A leucine on a loop of the target, flanked by glycines and a threonine, lay between two helices of the starting binder. The target was a PEP-CTERM protein-sorting domain-containing protein from Burkholderiales, and the binder was a 64-residue minibinder. All structures and binding effects described here were predicted by computation, and none was measured.

Target: MKSPAQRLALAAAALLFSLAAHADPEVYPTPGTPAPATSFVAAASGQLKAFYTGQAGGLTNLLGARINGVDGAIGLSNHGSAYGDSFVLGTVAAGDSLVFFIDIDGSGVRFYSDPALNSDGVNHAWASTYAGDALVPAGTHVAFEDLEGGGDLNYRDHSFVFQISAVPEPASWALLLAGAAVLARRRPRR

Starting binder: QSDDDRRFFRKISRLLREFDRRHGRDHYYHEDDIDDILANAPELSPEERERFYRFMRRQERRRQ

Folding the sequences together gives this model.
Amino acid sequence: MKSPAQRLALAAAALLFSLAAHADPEVYPTPGTPAPATSFVAAASGQLKAFYTGQAGGLTNLLGARINGVDGAIGLSNHGSAYGDSFVLGTVAAGDSLVFFIDIDGSGVRFYSDPALNSDGVNHAWASTYAGDALVPAGTHVAFEDLEGGGDLNYRDHSFVFQISAVPEPASWALLLAGAAVLARRRPRR
Amino acid sequence: QSDDDRRFFRKISRLLREFDRRHGRDHYYHEDDIDDILANAPELSPEERERFYRFMRRQERRRQ
Repeated sequence: MKSPAQRLALAAAALLFSLAAHADPEVYPTPGTPAPATSFVAAASGQLKAFYTGQAGGLTNLLGARINGVDGAIGLSNHGSAYGDSFVLGTVAAGDSLVFFIDIDGSGVRFYSDPALNSDGVNHAWASTYAGDALVPAGTHVAFEDLEGGGDLNYRDHSFVFQISAVPEPASWALLLAGAAVLARRRPRR
Repeated sequence: QSDDDRRFFRKISRLLREFDRRHGRDHYYHEDDIDDILANAPELSPEERERFYRFMRRQERRRQ
């Protein structure tokens, strides 16, 4: 979102049009249908980026992804993001296994898009194809339910589209290369 | 997530699901809602009611 030319009416008009057309985009069947099992694999190498599409939940959720079982960055709060805001979840290589999650702020509880990782055994994420619009690119849409046991199976508490994009500025790459040189230093363990 | 955190969150999940069913989706919880939920939560101990109140007030603050 950020060109200096974001000035202007293009982004605002697209946002207003999207909001005027829907109060909240429908991204799955009506509530009450259990989410089918879905697995996610990186189709390309680059930055795994989430684009916020909305929420209808009273609890604050923070989004993250596990990339081959390792947590990436956590952010993109459902109670502080605007439609189309983006967040880099991490760097991926083609073929990497991806599992999305939400941290329920203040609860000590996390739910995953992989039911085997959830203590309730429930898939908390509904996945679908998203065609894209002026603010959110085409990609895979993921929508979370944030209550234990799947709640009312209303997957709208945090939603986003993800895609993998080439790294246009390699600050992250420079940090990765510098990190390879500094790997003698271990991450703090806990 | 501790077992205590999971057990507590299971209880509040049931309470919030019931509240949301009555009031519909797209519902932010504010102070009057917290009191209404607690009025219908006899299964919560005094300590759990205080914990629920603090948790829900945190959610309201985070929304700001």

That leucine, L59, met F9 and L16 from the binder's first helix and F55 and Q59 from its third. The target's acidic E148 and D105 faced the first and third helices, respectively. Each round mutated the reference, meaning the best design so far, and was compared with it.

Round 1 combined D to N at position 5, R to D at position 10 and R to Y at position 62. D5 had grazed target residues S107 to V109, while R10 and R62 formed salt bridges with the target's E148 and D105. The modelled interaction became much weaker. D10 set a negative charge beside E148, and Y62 left D105 to rest on the target's T60 and H79. The altered charges were plausible causes, though no mutation was isolated.

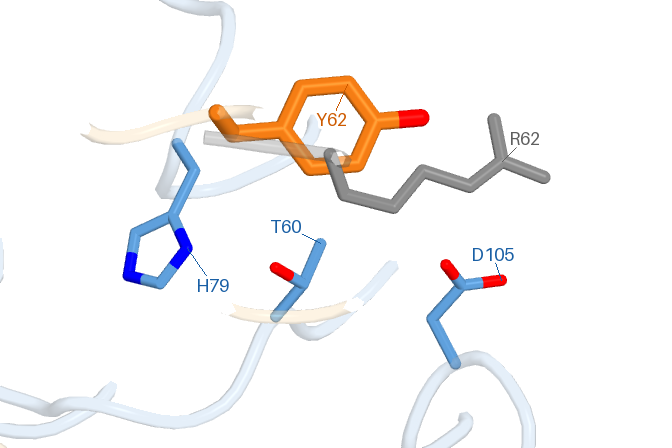
R to Y at position 62 near target T60, H79 and D105, with the old side chain gray, the new one orange and target residues blue. In every panel, a dashed line is a polar contact in that particular model; the text follows the consensus of the predictions, so the two can differ.

Round 2 changed Q to L at position 1, R to N at position 10 and R to N at position 58. Q1 had touched target V109 and hydrogen-bonded to the R110 backbone, and the arginines had paired with target E148 and D105. The set was computed to be strongly unfavorable. No reliable binding geometry emerged, leaving the cause unresolved.

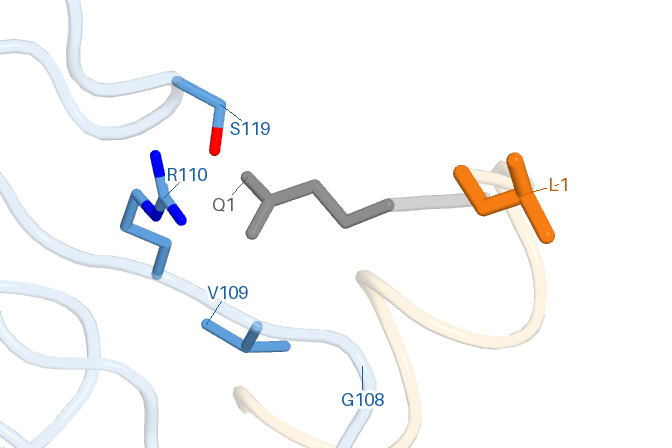
Q to L at position 1, overlaid on the earlier pose, near target G108, V109, R110 and S119.

Round 3 substituted Q to Y at position 59, where the glutamine had lain against target L59 and hydrogen-bonded to the backbone of T60 and D105. This was predicted to impair binding severely. The tyrosine kept the D105 bond but lost the one to T60, and binder Y29 lost contact with target L59. A bulky ring probably could not replace an amide that bridged two backbone sites.

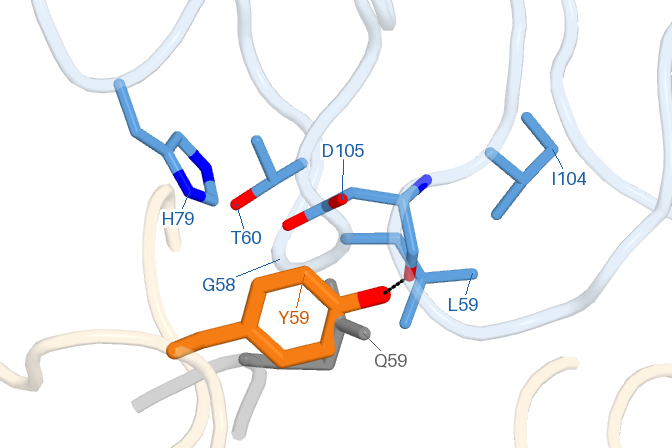
Q to Y at position 59 near target L59, T60 and D105.

Round 4 joined Q to L at position 1, L to A at position 16 and R to Y at position 17. Q1 had contacted target V109 and R110, L16 had covered target L59 and L147, and R17 had touched target G151. Predicted binding fell sharply, and the binder could not be placed with confidence. Shortening L16 may have left a hydrophobic gap, but its share was unknown.

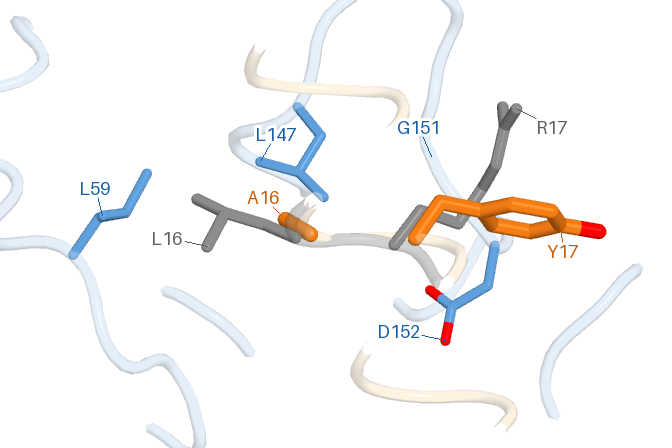
R to Y at position 17 and L to A at position 16, overlaid on the earlier pose, near target L59, L147, G151 and D152.

Round 5 made F to Y at position 55, whose ring had rested on target L59, G106 and S107. The modelled interaction weakened. The tyrosine gained a hydrogen bond to the target's D105 backbone but lost S107, and binder Y28, Y29 and R58 each gave up a contact. Accommodating the hydroxyl may have disturbed the surrounding packing.

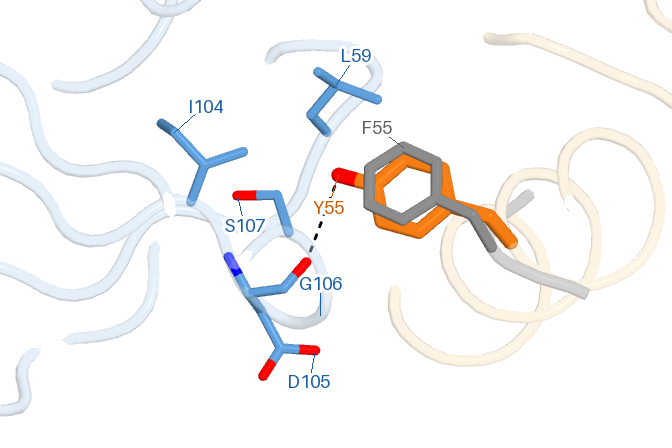
F to Y at position 55 near target L59, D105, G106 and S107.

Round 6 introduced R to Y at position 25, R to D at position 58 and Q to Y at position 59. R25 had sat near the target's like-charged R156, R58 had paired with target D105, and Q59 had bonded to the target backbone. The computed effect was strongly unfavorable, with no dependable pose. Y59 had been very costly alone and might have sufficed to explain this.

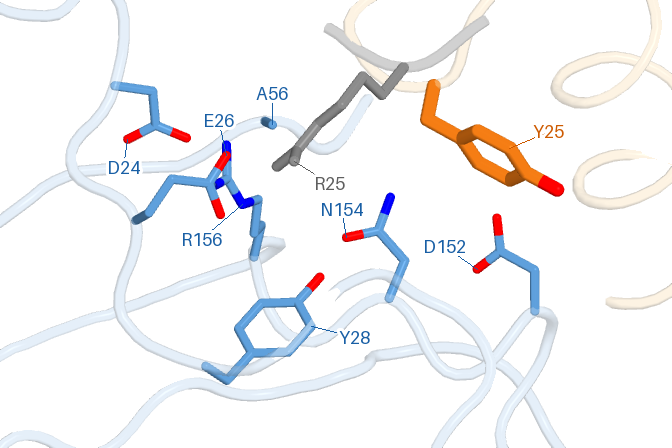
R to Y at position 25, overlaid on the earlier pose, near target D24, D152 and R156.

Round 7 tested R to W at position 17, where the first helix had touched target G151. Predicted binding was essentially unchanged, and the mutation was not kept. The tryptophan reached both G151 and D152, suggesting room for a large side chain but little reward for it.

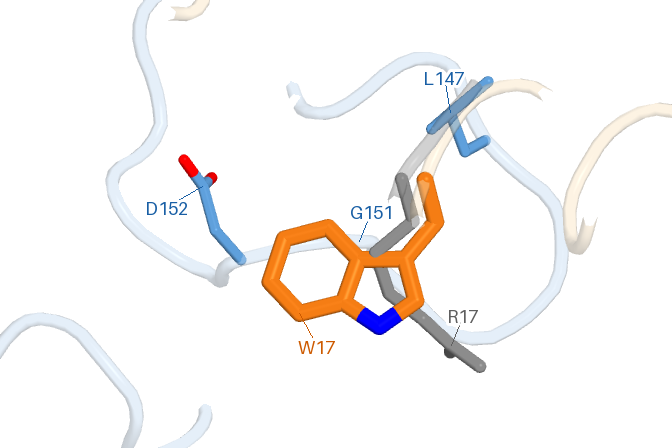
R to W at position 17 near target L147, G151 and D152.

Round 8 brought together D to L at position 5, R to K at position 58 and R to Y at position 63. D5 had skimmed the target around G108, R58 had paired with target D105, and R63 had leaned on target H79. The modelled interaction was far weaker. Without a trustworthy pose, contacts could not explain why.

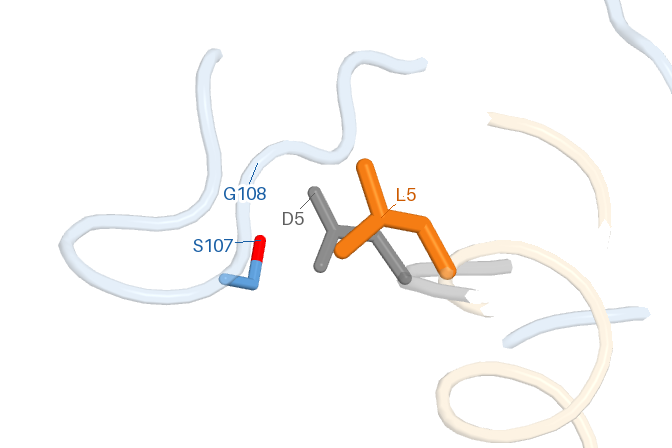
D to L at position 5, overlaid on the earlier pose, near target S107 and G108.

Round 9 comprised Q to T at position 1, R to Y at position 17 and R to I at position 62. The original residues had contacted the target at V109 and R110, at G151, and at T60 and D105, respectively. Together the mutations were predicted to impair binding greatly, and the pose was uncertain. Since position 17 had accepted tryptophan, suspicion fell more on the other two.

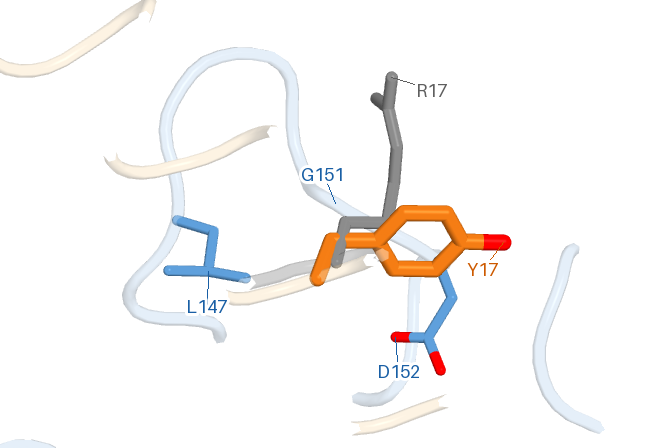
R to Y at position 17 near target L147, G151 and D152.

Round 10 changed D to K at position 26, in a binder loop. The aspartate had been close to the target's negative D24 and had shared a backbone hydrogen bond with A56. The modelled interaction became stronger, and this design became the reference. K26 only brushed the target, but binder R25 moved from the target's R156 into a salt bridge with D152, and binder H27 settled against A56. The gain probably came from relieved repulsion and a repositioned loop.

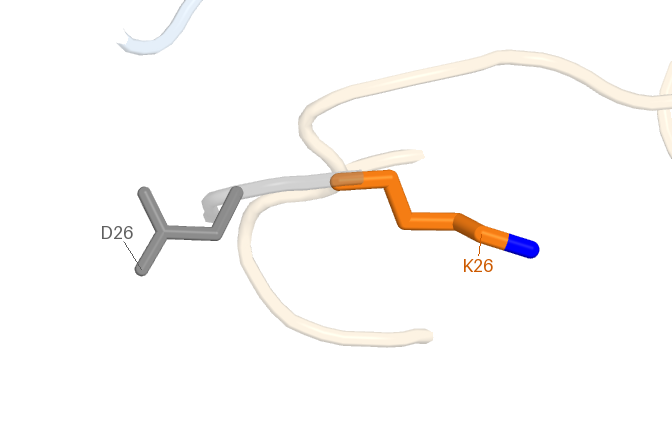
D to K at position 26, with the old binder overlaid on the new pose and no target residue near enough to draw.

Round 11 combined R to N at position 17, H to D at position 27 and R to P at position 58. R17 had touched target G151, H27 had bonded to the target's A56 backbone, and R58 had paired with target D105. The combination was computed to be unfavorable. N17 retained G151 and D27 bonded through its backbone to target H79, but P58 made no lasting contact and binder Q59 lost both backbone bonds. Proline may have distorted the third helix.

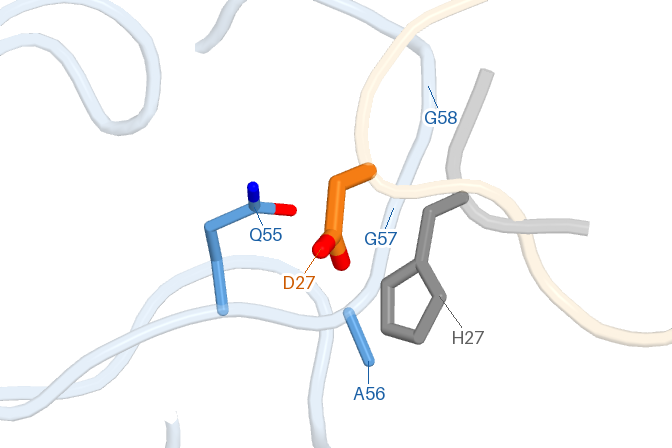
H to D at position 27 near target Q55, A56, G57 and G58.

Round 12 tried D to Q at position 5, which in the new reference rested on target G108. The modelled interaction held about level, and the aspartate stayed. Q5 only skimmed target S107 to V109, so the negative charge appeared dispensable.

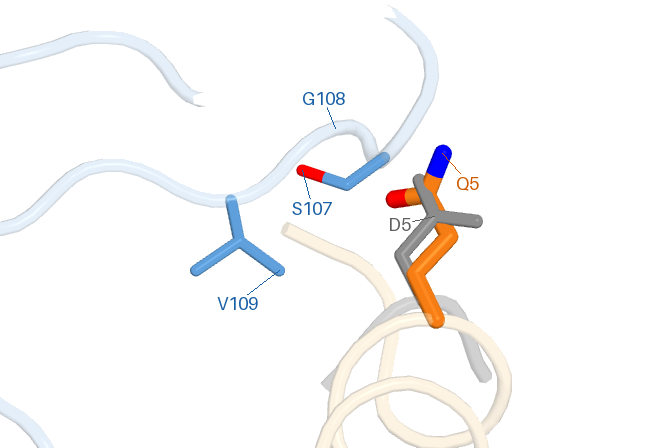
D to Q at position 5 near target S107, G108 and V109.

Round 13 made F to I at position 9. The ring had nestled among target L59, I104, S107, V109, F111 and L147. A large loss of binding was predicted. The isoleucine retained only V109, presumably because a shorter, branched side chain could not fill this hydrophobic pocket.

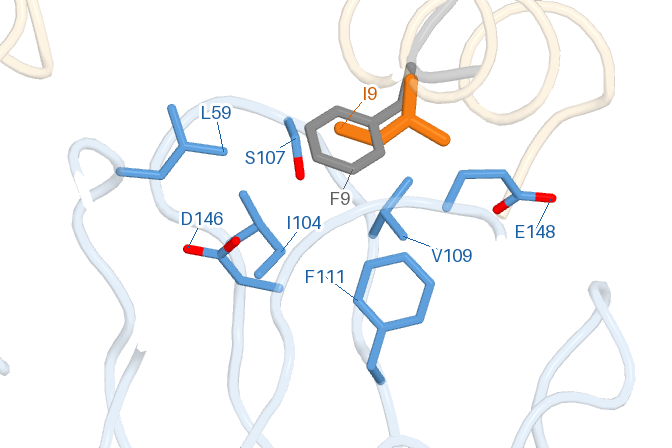
F to I at position 9 near target L59, I104, V109 and F111.

Round 14 substituted R to L at position 58, where arginine had paired with target D105 and touched G106. The computed effect was roughly neutral, and the reference stood. L58 scarcely reached either residue, while binder R63 gained contact with target H79. This salt bridge therefore seemed expendable, perhaps because binder R62 also served D105.

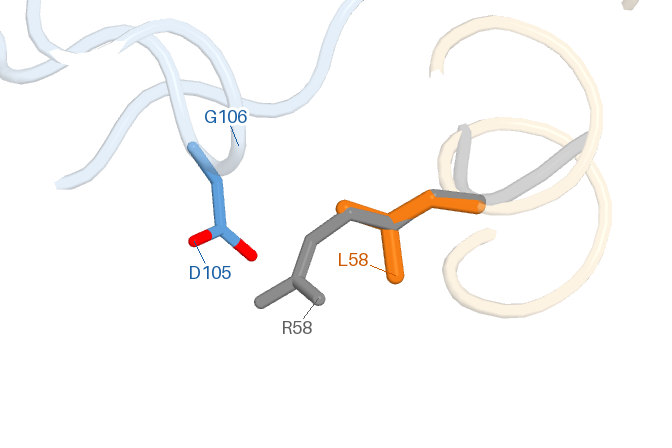
R to L at position 58 near target D105 and G106.

Round 15 tested F to Q at position 55, the ring lying over target L59, G106 and S107. The modelled interaction became far weaker, and no credible pose was found. Together with the tyrosine result, this suggested that the spot favored a wholly nonpolar side chain.

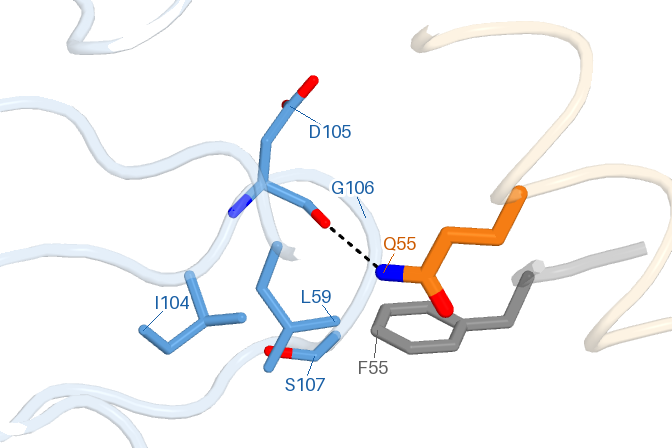
F to Q at position 55 near target L59, G106 and S107.

Round 16 changed D to H at position 5, against target G108. This was predicted to impair binding. H5 still touched G108 and binder R6 gained target S119, so the contacts did not account for the decline.

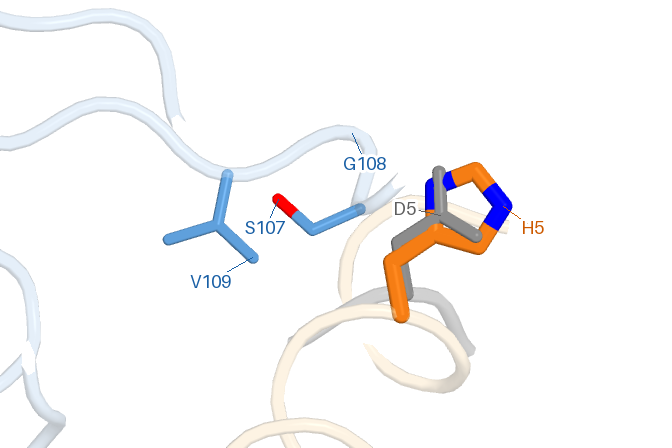
D to H at position 5 near target S107, G108 and V109.

Round 17 introduced D to A at position 3, R to K at position 17 and H to D at position 27. D3 had made no steady contact, R17 had touched target G151, and H27 had engaged target A56. The set was predicted to improve binding and was kept. A3 stayed clear of the target, K17 retained G151, and D27 formed a backbone-to-backbone hydrogen bond with target G58. Binder R63 also gained hydrogen bonds to target H79 and the G57 backbone. A better-seated loop may have helped, but no mutation could be credited alone, and D27 had also appeared in the unfavorable set of round 11.

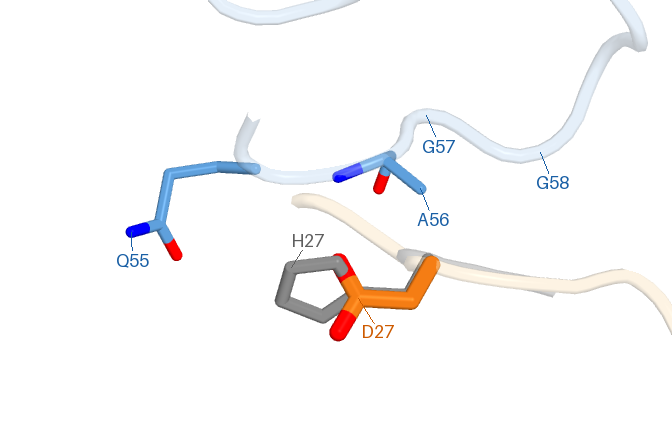
H to D at position 27 near target Q55, A56, G57 and G58.

The best design overall carried A3, K17, K26 and D27. It was predicted to bind better than the start, with a confidently modelled interface.

Final binder: QSADDRRFFRKISRLLKEFDRRHGRKDYYHEDDIDDILANAPELSPEERERFYRFMRRQERRRQ

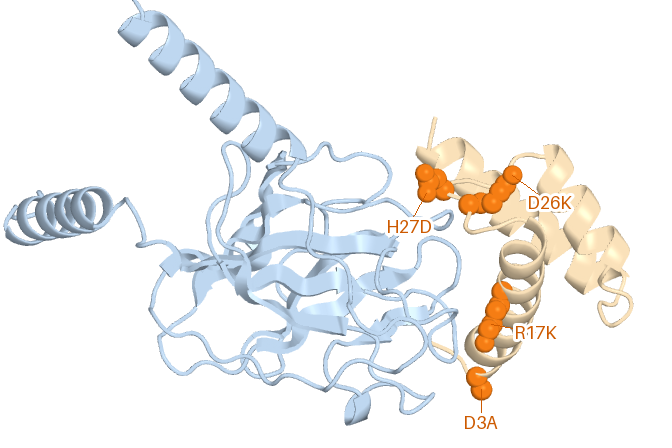
The final complex, with the target pale blue, the binder pale orange and side chains that differ from the start as orange spheres.

The predictions favored a hydrophobic core around the target's L59, with phenylalanine at binder position 9 filling the pocket lined by I104, V109, F111 and L147, and another at position 55 lying over G106 and S107. Binder L16 completed this core, though it was never tested alone. Position 59 favored glutamine, bonded to the backbone of target T60 and D105. Around the core, the best model placed binder R25 by target D152 and D157, R62 by D105 and R63 by H79, and lysine was preferred to aspartate at position 26. Positions 17 and 58 were more forgiving, and position 5 accepted glutamine but not histidine. The predictions argued against a smaller residue at 9, polar groups at 55, an aromatic ring at 59 and, less certainly, proline in the third helix or acidic side chains facing the target's own.